Antibody variants against a cupin domain-containing protein

The target is a cupin domain-containing protein from the TACK group.

Target sequence: MIKKITPKEYFTSERCYVAENYSTETVSIARATVKPGVTTKAHHLKNSVQEIYIITSGKGKVQIGNLEPTEVSPGDVVVIPANTSQKISNIGKSDLVFYCVCTPRFTEECYIDEEPEEP

Starting antibody Fv, numbered sequentially along each chain: VH: QVQLQQSGPRLVRPSQTLSLTCAISGTSVSKTDGLWSWIRQSPSRGLEWLGRTILLARPLDDYAVSVKSRITVNPDTSRNQFTLQLNSVTPEDTALYYCARDYFTGFRGTLGFPYWGQGTLVTVSS VL: QSALTQPASVSGSPGQSITISCTGTSSNIGGYDSVSWYQQHPDKAPKVLLYEVSKRPSGVSSRFSGSKSGNTASLTISGLQAEDQADYHCSSAARRNIPVFGGGTKLTVL

Modelled complex:
Amino acid sequence: MIKKITPKEYFTSERCYVAENYSTETVSIARATVKPGVTTKAHHLKNSVQEIYIITSGKGKVQIGNLEPTEVSPGDVVVIPANTSQKISNIGKSDLVFYCVCTPRFTEECYIDEEPEEP
Amino acid sequence: QVQLQQSGPRLVRPSQTLSLTCAISGTSVSKTDGLWSWIRQSPSRGLEWLGRTILLARPLDDYAVSVKSRITVNPDTSRNQFTLQLNSVTPEDTALYYCARDYFTGFRGTLGFPYWGQGTLVTVSS
Amino acid sequence: QSALTQPASVSGSPGQSITISCTGTSSNIGGYDSVSWYQQHPDKAPKVLLYEVSKRPSGVSSRFSGSKSGNTASLTISGLQAEDQADYHCSSAARRNIPVFGGGTKLTVL
Repeated sequence: MIKKITPKEYFTSERCYVAENYSTETVSIARATVKPGVTTKAHHLKNSVQEIYIITSGKGKVQIGNLEPTEVSPGDVVVIPANTSQKISNIGKSDLVFYCVCTPRFTEECYIDEEPEEP
Repeated sequence: QVQLQQSGPRLVRPSQTLSLTCAISGTSVSKTDGLWSWIRQSPSRGLEWLGRTILLARPLDDYAVSVKSRITVNPDTSRNQFTLQLNSVTPEDTALYYCARDYFTGFRGTLGFPYWGQGTLVTVSS
Repeated sequence: QSALTQPASVSGSPGQSITISCTGTSSNIGGYDSVSWYQQHPDKAPKVLLYEVSKRPSGVSSRFSGSKSGNTASLTISGLQAEDQADYHCSSAARRNIPVFGGGTKLTVL
């Protein structure tokens, strides 16, 4: 089966655009687009969900847990264990585009926002 | 409570720029879960979403295709407000203009527009 | 020229149920589960009645309910009351959660 690029994208509370490509109980794949100068919300995934970013275009800087922020570019793979804080910034002048692979699949229930808002 | 209070001129000449202001109270324009929009209403077009801004480190904007060559929506954190500028207006831009706030309910869901300004009737005529 | 199609008017008598339709395409109602409904009385701003197809904000009567099937969303008002006489607007998310609106429906309570 071949899943073609979908034009159906959402702007999400993570401050990025997401297009969902493929999802089963065991894996989900979505394409994320972060506009220049934008940093996604810090978050972690519960329920043993690991997330992998596969960078396809642009230039980013990723923060994983307590590690020093690290630049990423096309071809790089970012592996983020479950329950590990993550955020990524677009530090370039073009869109930062990457695929998000979650195992097991991403659900909104697993997403834990780490940036507090007023009550 | 969140409240949106509009101000701006009610008569604009063709080819000029329409400028409206939406003052925010009860919350901050800089909150990252808010989606700050302008929507207009006319008898011939009904409700029409024009554009939005989301204040991040830089404003992130989306505009309706029908106006995107003429529109700017600007947040102003120092005054806790956001503005609409619509260039090169014609009589077809005559409408009741609303500012409105939408709000994320989770990762991608939103409340619709639970907060609206009082409306500003803008007439474009010679 | 509205992206979503609503009937121009509907009417009903007090105590009856009425339904207002909102038809779009696979690019909005069919593809997104973010349909909202708004009530607008004369000279007032719209007020959100429903969001995410069928959810009611706090303070909105349970007489208002929503659903969708394919490319058509529906607002149902049960136990119709005189104060329900108003304009009703639907909207749906489209690409990037950008909203598109219907043309509005005038409800007359006889």

Every structure and effect on binding described here is a computed prediction, presumably a reasonable guess but not a measurement.

The first variant is VH T32→Q, and the predicted verdict is an impaired binder. In the parent sequence, this CDR-H1 threonine hydrogen bonds to target E117. Glutamine can also form hydrogen bonds, but its longer side chain may put the polar group in the wrong place. The variant cannot be placed reliably on the target, so this remains an inference.

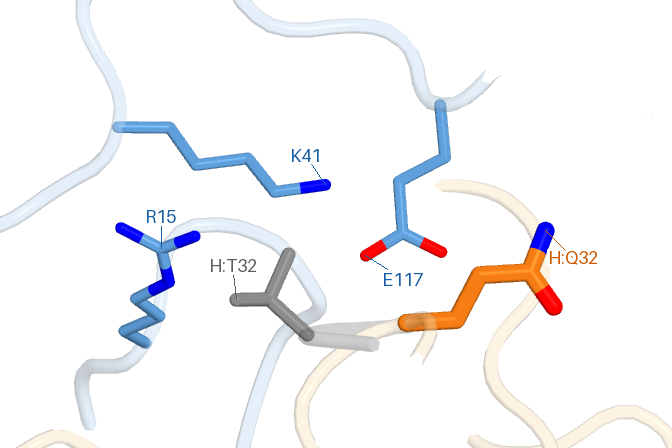
VH T32→Q, with the old side chain in gray, the new one in orange, and target R15, K41 and E117 in blue. In every panel, a dashed line is a polar contact in that particular model; only those that persist from model to model count as bonds in the text.

As a result of VH D33→F/VL R95→I, predicted affinity falls sharply. VH D33 lies against target E117, while VL R95 hydrogen bonds to the backbone of target P7. Neither hydrophobic replacement offers a polar contact, but the modelled complex is uncertain and the loss cannot be assigned to either one.

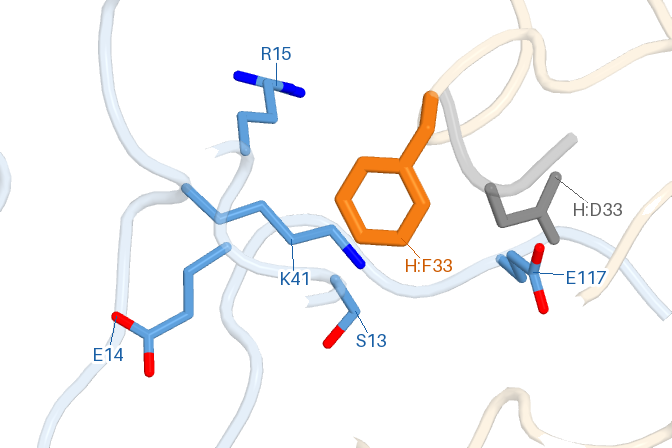
VH D33→F, shown with target S13, E14, R15, K41 and E117.

The next change is VH T32→E/VH R108→Y, and the expected outcome is a steep decline in binding. Besides replacing the threonine that bonds to target E117, it removes a CDR-H3 arginine that rests on target Y10 and forms a salt bridge with target E20. No dependable structure emerges to show what the new residues do.

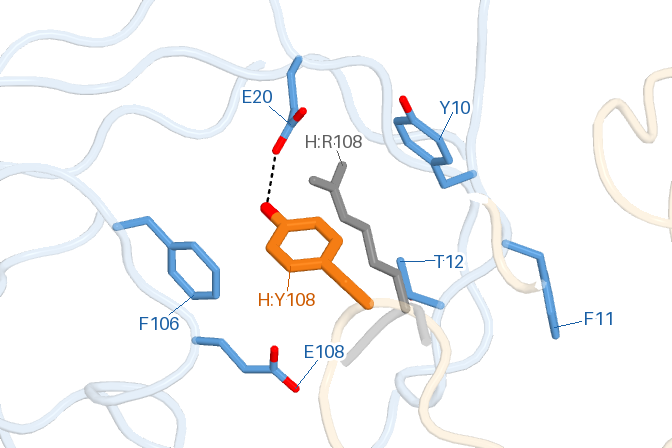
VH R108→Y, shown with target Y10, T12, E20, F106 and E108.

For VH T32→E alone, the prediction is a badly impaired binder, so this substitution could account for the previous result by itself. The binding geometry is again unresolved. A plausible reading is that glutamate has the extra length of glutamine and also brings a negative charge close to target E117.

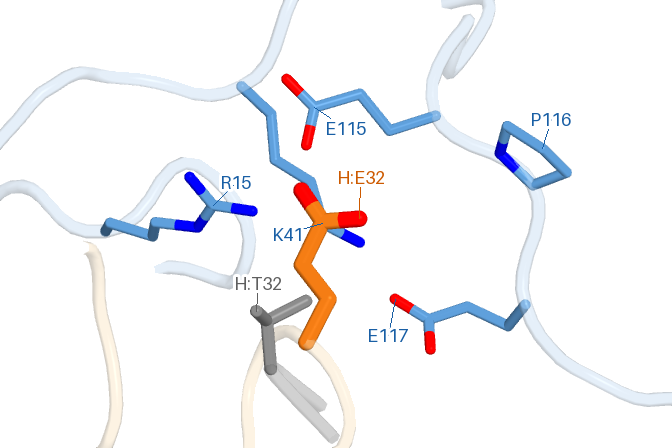
VH T32→E laid onto the parent's pose, with target R15, K41, E115 and E117.

With VH D33→N, predicted affinity increases. Aspartate holds a negative charge next to target E117. Asparagine is about the same size but neutral and able to donate hydrogen bonds: its side chain bonds to the backbone of target E117 and E118, and its own backbone bonds to E117. Trading repulsion for these bonds probably explains the gain.

The pose also shifts. VH K31 now reaches the backbone of target E118, VH Y103 meets target P119 and VL G31 bonds to target K8, while VH F107 loses touch with target E14. This variant becomes the parent sequence.

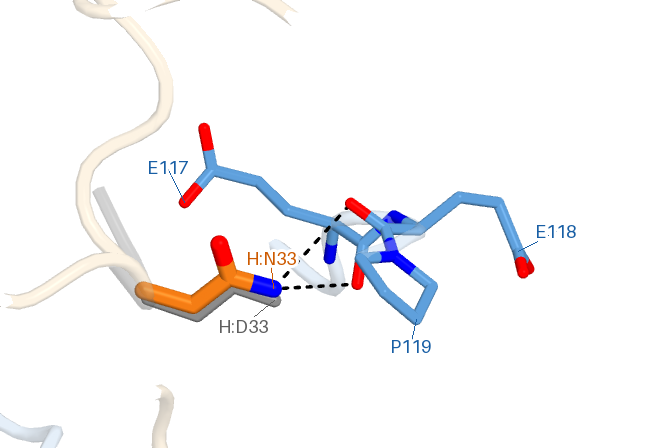
VH D33→N, shown with target E117, E118 and P119.

The same position changes again in VH N33→I, and modelled binding declines steeply. Isoleucine cannot make the amide's hydrogen bonds to the backbone of target E117 and E118, and the variant has no well-defined placement. Being uncharged is apparently not enough here.

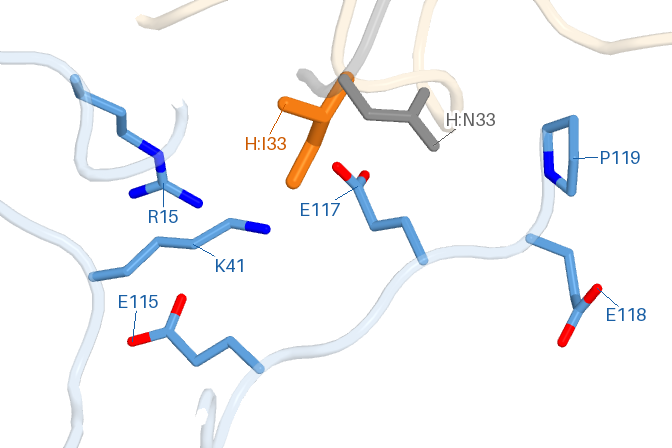
VH N33→I laid onto the parent's pose, with target R15, E117, E118 and P119.

For VH T27→R, the computed verdict is a much weaker binder. This CDR-H1 threonine hydrogen bonds to the backbone of target P119. Arginine might seem a match for the glutamates nearby, but it may be too long to keep that bond or may disturb the loop. The structure is too uncertain to say which.

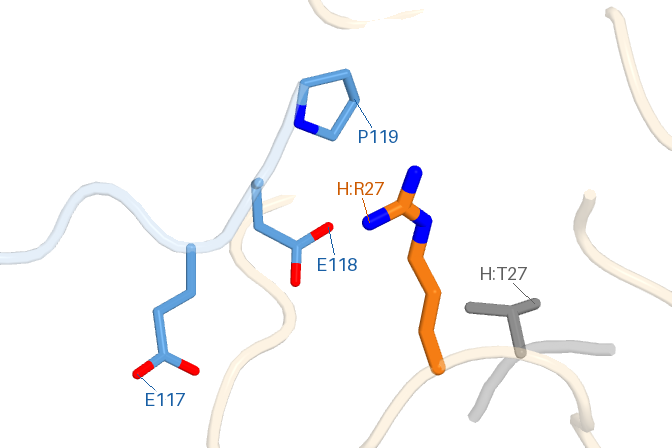
VH T27→R, shown with target E117, E118 and P119.

As a result of VL Y32→P/VL N97→M, expected affinity drops sharply. VL Y32 lies against target K8 and Y10 and bonds to the backbone of target E9, whereas proline makes no lasting contact. The neighboring VL G31 also loses its bond to target K8. In CDR-L3, methionine still touches target F11 but gives up asparagine's hydrogen bond to its backbone. Either substitution could be responsible.

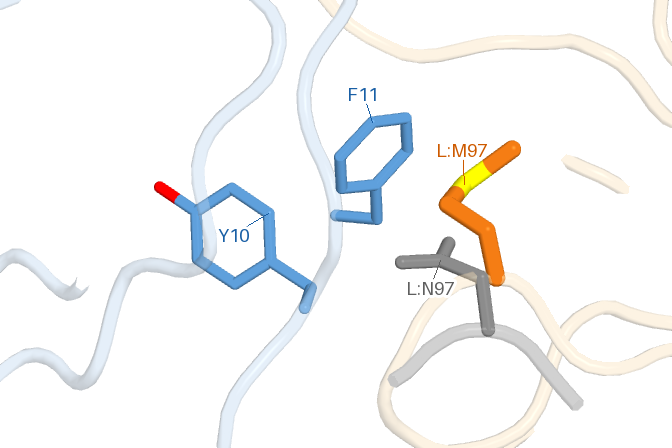
VL N97→M, shown with target Y10 and F11.

The binder next receives VH F104→Y/VL Y32→H, and the predicted outcome is a decline. VH Y104 keeps the contacts with target F11, T12 and S13 and adds a bond to the F11 backbone. VL H32 retains only target K8, losing Y10 and E9, and VL R95 loses the salt bridge it has with target E9 in the parent. The VL losses seem the likelier cause, although the two substitutions are not separated.

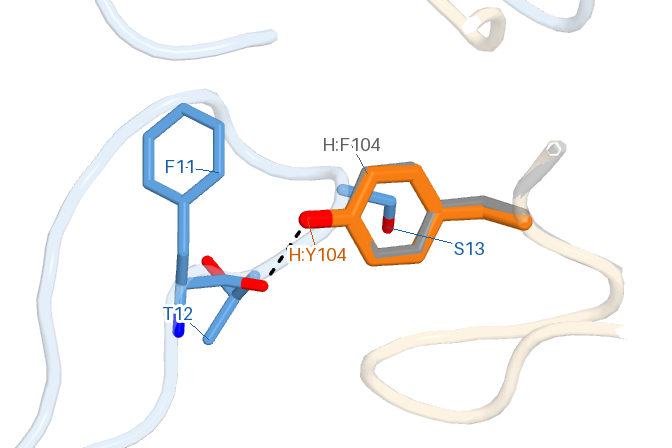
VH F104→Y, shown with target F11, T12 and S13.

For VH S30→K/VH R108→Y, the predicted verdict is an improved binder. VH S30 only grazes target E117, and lysine finds no stable partner. VH R108, in this parent, touches target Y10 and pairs with target E108. Tyrosine gives up that salt bridge but spreads across target Y10, T12, F106 and E108, and the backbones of VH Y108 and F107 both gain bonds to that glutamate.

An aromatic ring plausibly suits this partly aromatic patch, though its share of the gain is not isolated. The result also suggests that VH T32→E was the liability in the earlier pairing. Both substitutions enter the parent sequence.

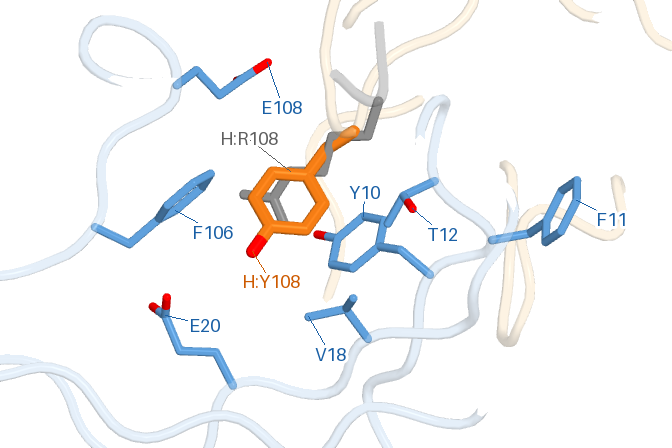
VH R108→Y, shown with target Y10, T12, V18, F106 and E108.

Following VH K30→N/VH T32→K, computed affinity decreases. VH N30 merely brushes target E117. VH K32 gains a salt bridge with target E115 but loses threonine's side-chain hydrogen bonds to target R15 and E117, and VH N33 lets go of the target E118 backbone. A complementary charge appears not to make up for these short-range bonds.

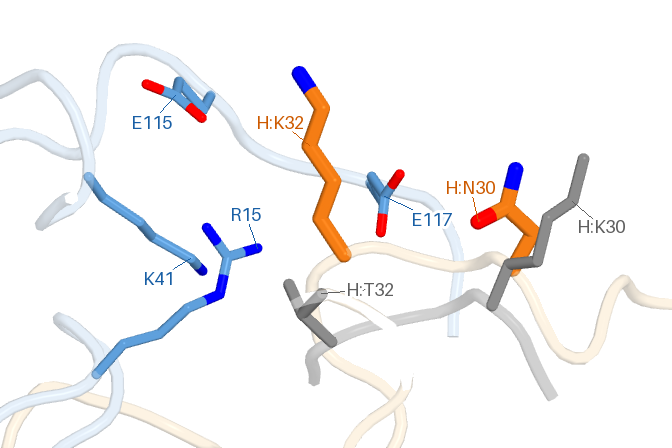
VH K30→N/VH T32→K, shown with target R15, K41, E115 and E117.

A change is made in CDR-H2, VH R58→G, and binding is predicted to decline. Arginine hydrogen bonds to the backbone of target P36, while glycine makes only faint contact with target P36 and V38. The lost bond, and perhaps a more flexible loop, could explain the cost.

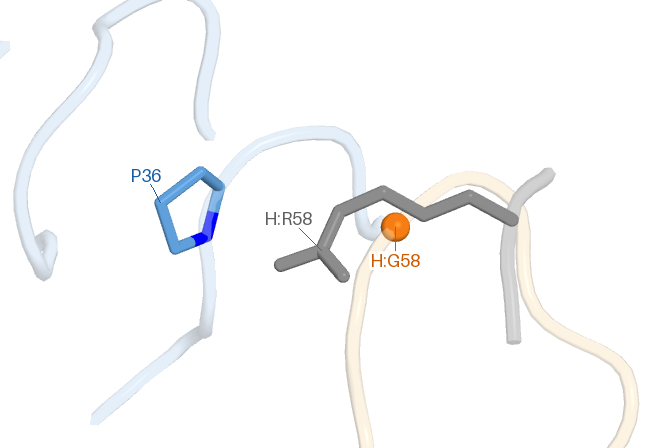
VH R58→G near target P36, with the parent laid onto the variant's pose.

The VH T32→Y/VH F104→G variant is modelled as a far poorer binder. A bulky ring replaces the threonine that bonds to target R15 and E117, and glycine removes the ring covering target F11, T12 and S13. Both crowding and lost packing are plausible, but there is no trustworthy pose to distinguish them.

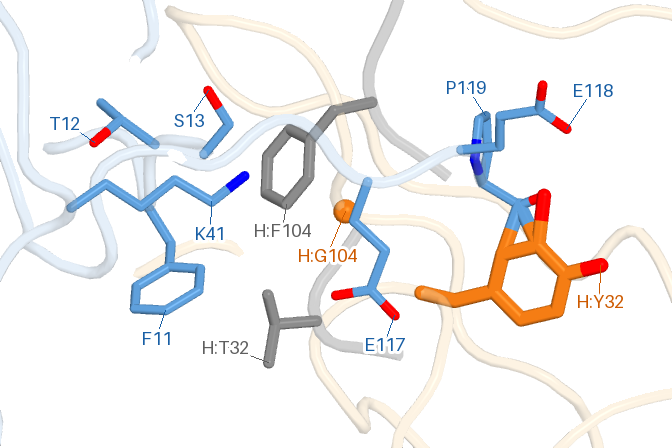
VH T32→Y/VH F104→G, shown with target F11, T12, S13, K41 and E117.

As a result of VH L60→Q/VL A94→W, predicted affinity decreases greatly. VH L60 sits against target F11 and K35, and the polar glutamine leaves both, only skimming target E9 and Y17. VL A94 has a marginal contact with target E9, and the much larger tryptophan makes no consistent one. The pose shifts, creating some contacts but separating VH L56 from target V38 and breaking backbone bonds from VH F107 and VL G31. Lost hydrophobic contact, added bulk or both may be the cause.

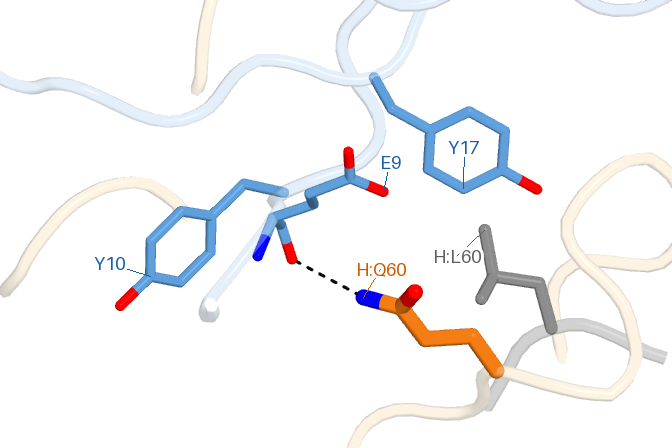
VH L60→Q near target E9, Y10 and Y17, with the parent laid onto the variant's pose.

The binder is changed by VH F107→Y/VL R96→I, and the expected outcome is an improvement in binding. VH Y107 keeps the ring's contacts with target T12, E14, F106, E108 and Y111, loses the one with V18, and adds a hydrogen bond to E14. VL I96 gives up a salt bridge with target E9 but preserves the backbone bond to it and still lies against target E9 and Y17. The new hydroxyl bond is a reasonable explanation, though neither substitution is tested alone. Both are kept.

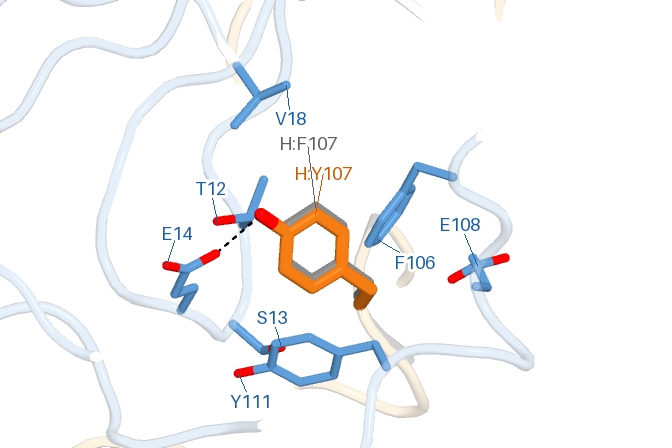
VH F107→Y, shown with target T12, S13, E14, V18, F106, E108 and Y111.

The best design combines VH S30→K/D33→N/F107→Y/R108→Y with VL R96→I and is predicted to bind far better than the starting antibody.

Its sequence: VH: QVQLQQSGPRLVRPSQTLSLTCAISGTSVKKTNGLWSWIRQSPSRGLEWLGRTILLARPLDDYAVSVKSRITVNPDTSRNQFTLQLNSVTPEDTALYYCARDYFTGYYGTLGFPYWGQGTLVTVSS VL: QSALTQPASVSGSPGQSITISCTGTSSNIGGYDSVSWYQQHPDKAPKVLLYEVSKRPSGVSSRFSGSKSGNTASLTISGLQAEDQADYHCSSAARINIPVFGGGTKLTVL

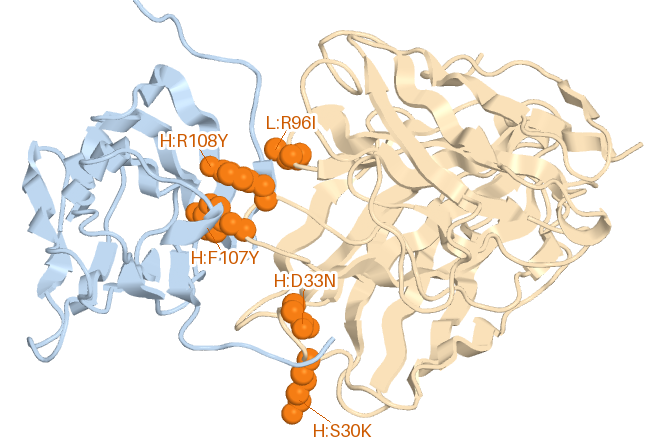
The whole final complex, with the target in pale blue, the binder in pale orange, and the side chains that differ from the start as orange spheres.

The predictions favor small, neutral, polar side chains where CDR-H1 meets the target's acidic end, E117 to P119: threonine at VH 27 and 32, and asparagine at VH 33. In CDR-H3 they favor aromatic rings, with VH F104 over target F11 to S13 and tyrosines at VH 107 and 108 covering target Y10, T12, E14, F106, E108 and Y111. Hydrophobic VH L35, I54 and L60 surround target F11, while VH R58, VL Y32 and VL N97 supply hydrogen bonds to the target backbone.

They disfavor negative charge beside target E117, longer side chains at VH 27 and 32, and hydrophobic ones at VH 33. Variants that remove the ring at VH 104 or replace VH L60 or VL Y32 also fare worse, although each carries a second substitution. Across the series, close packing and hydrogen bonds to the target backbone are better guides to predicted binding than salt bridges.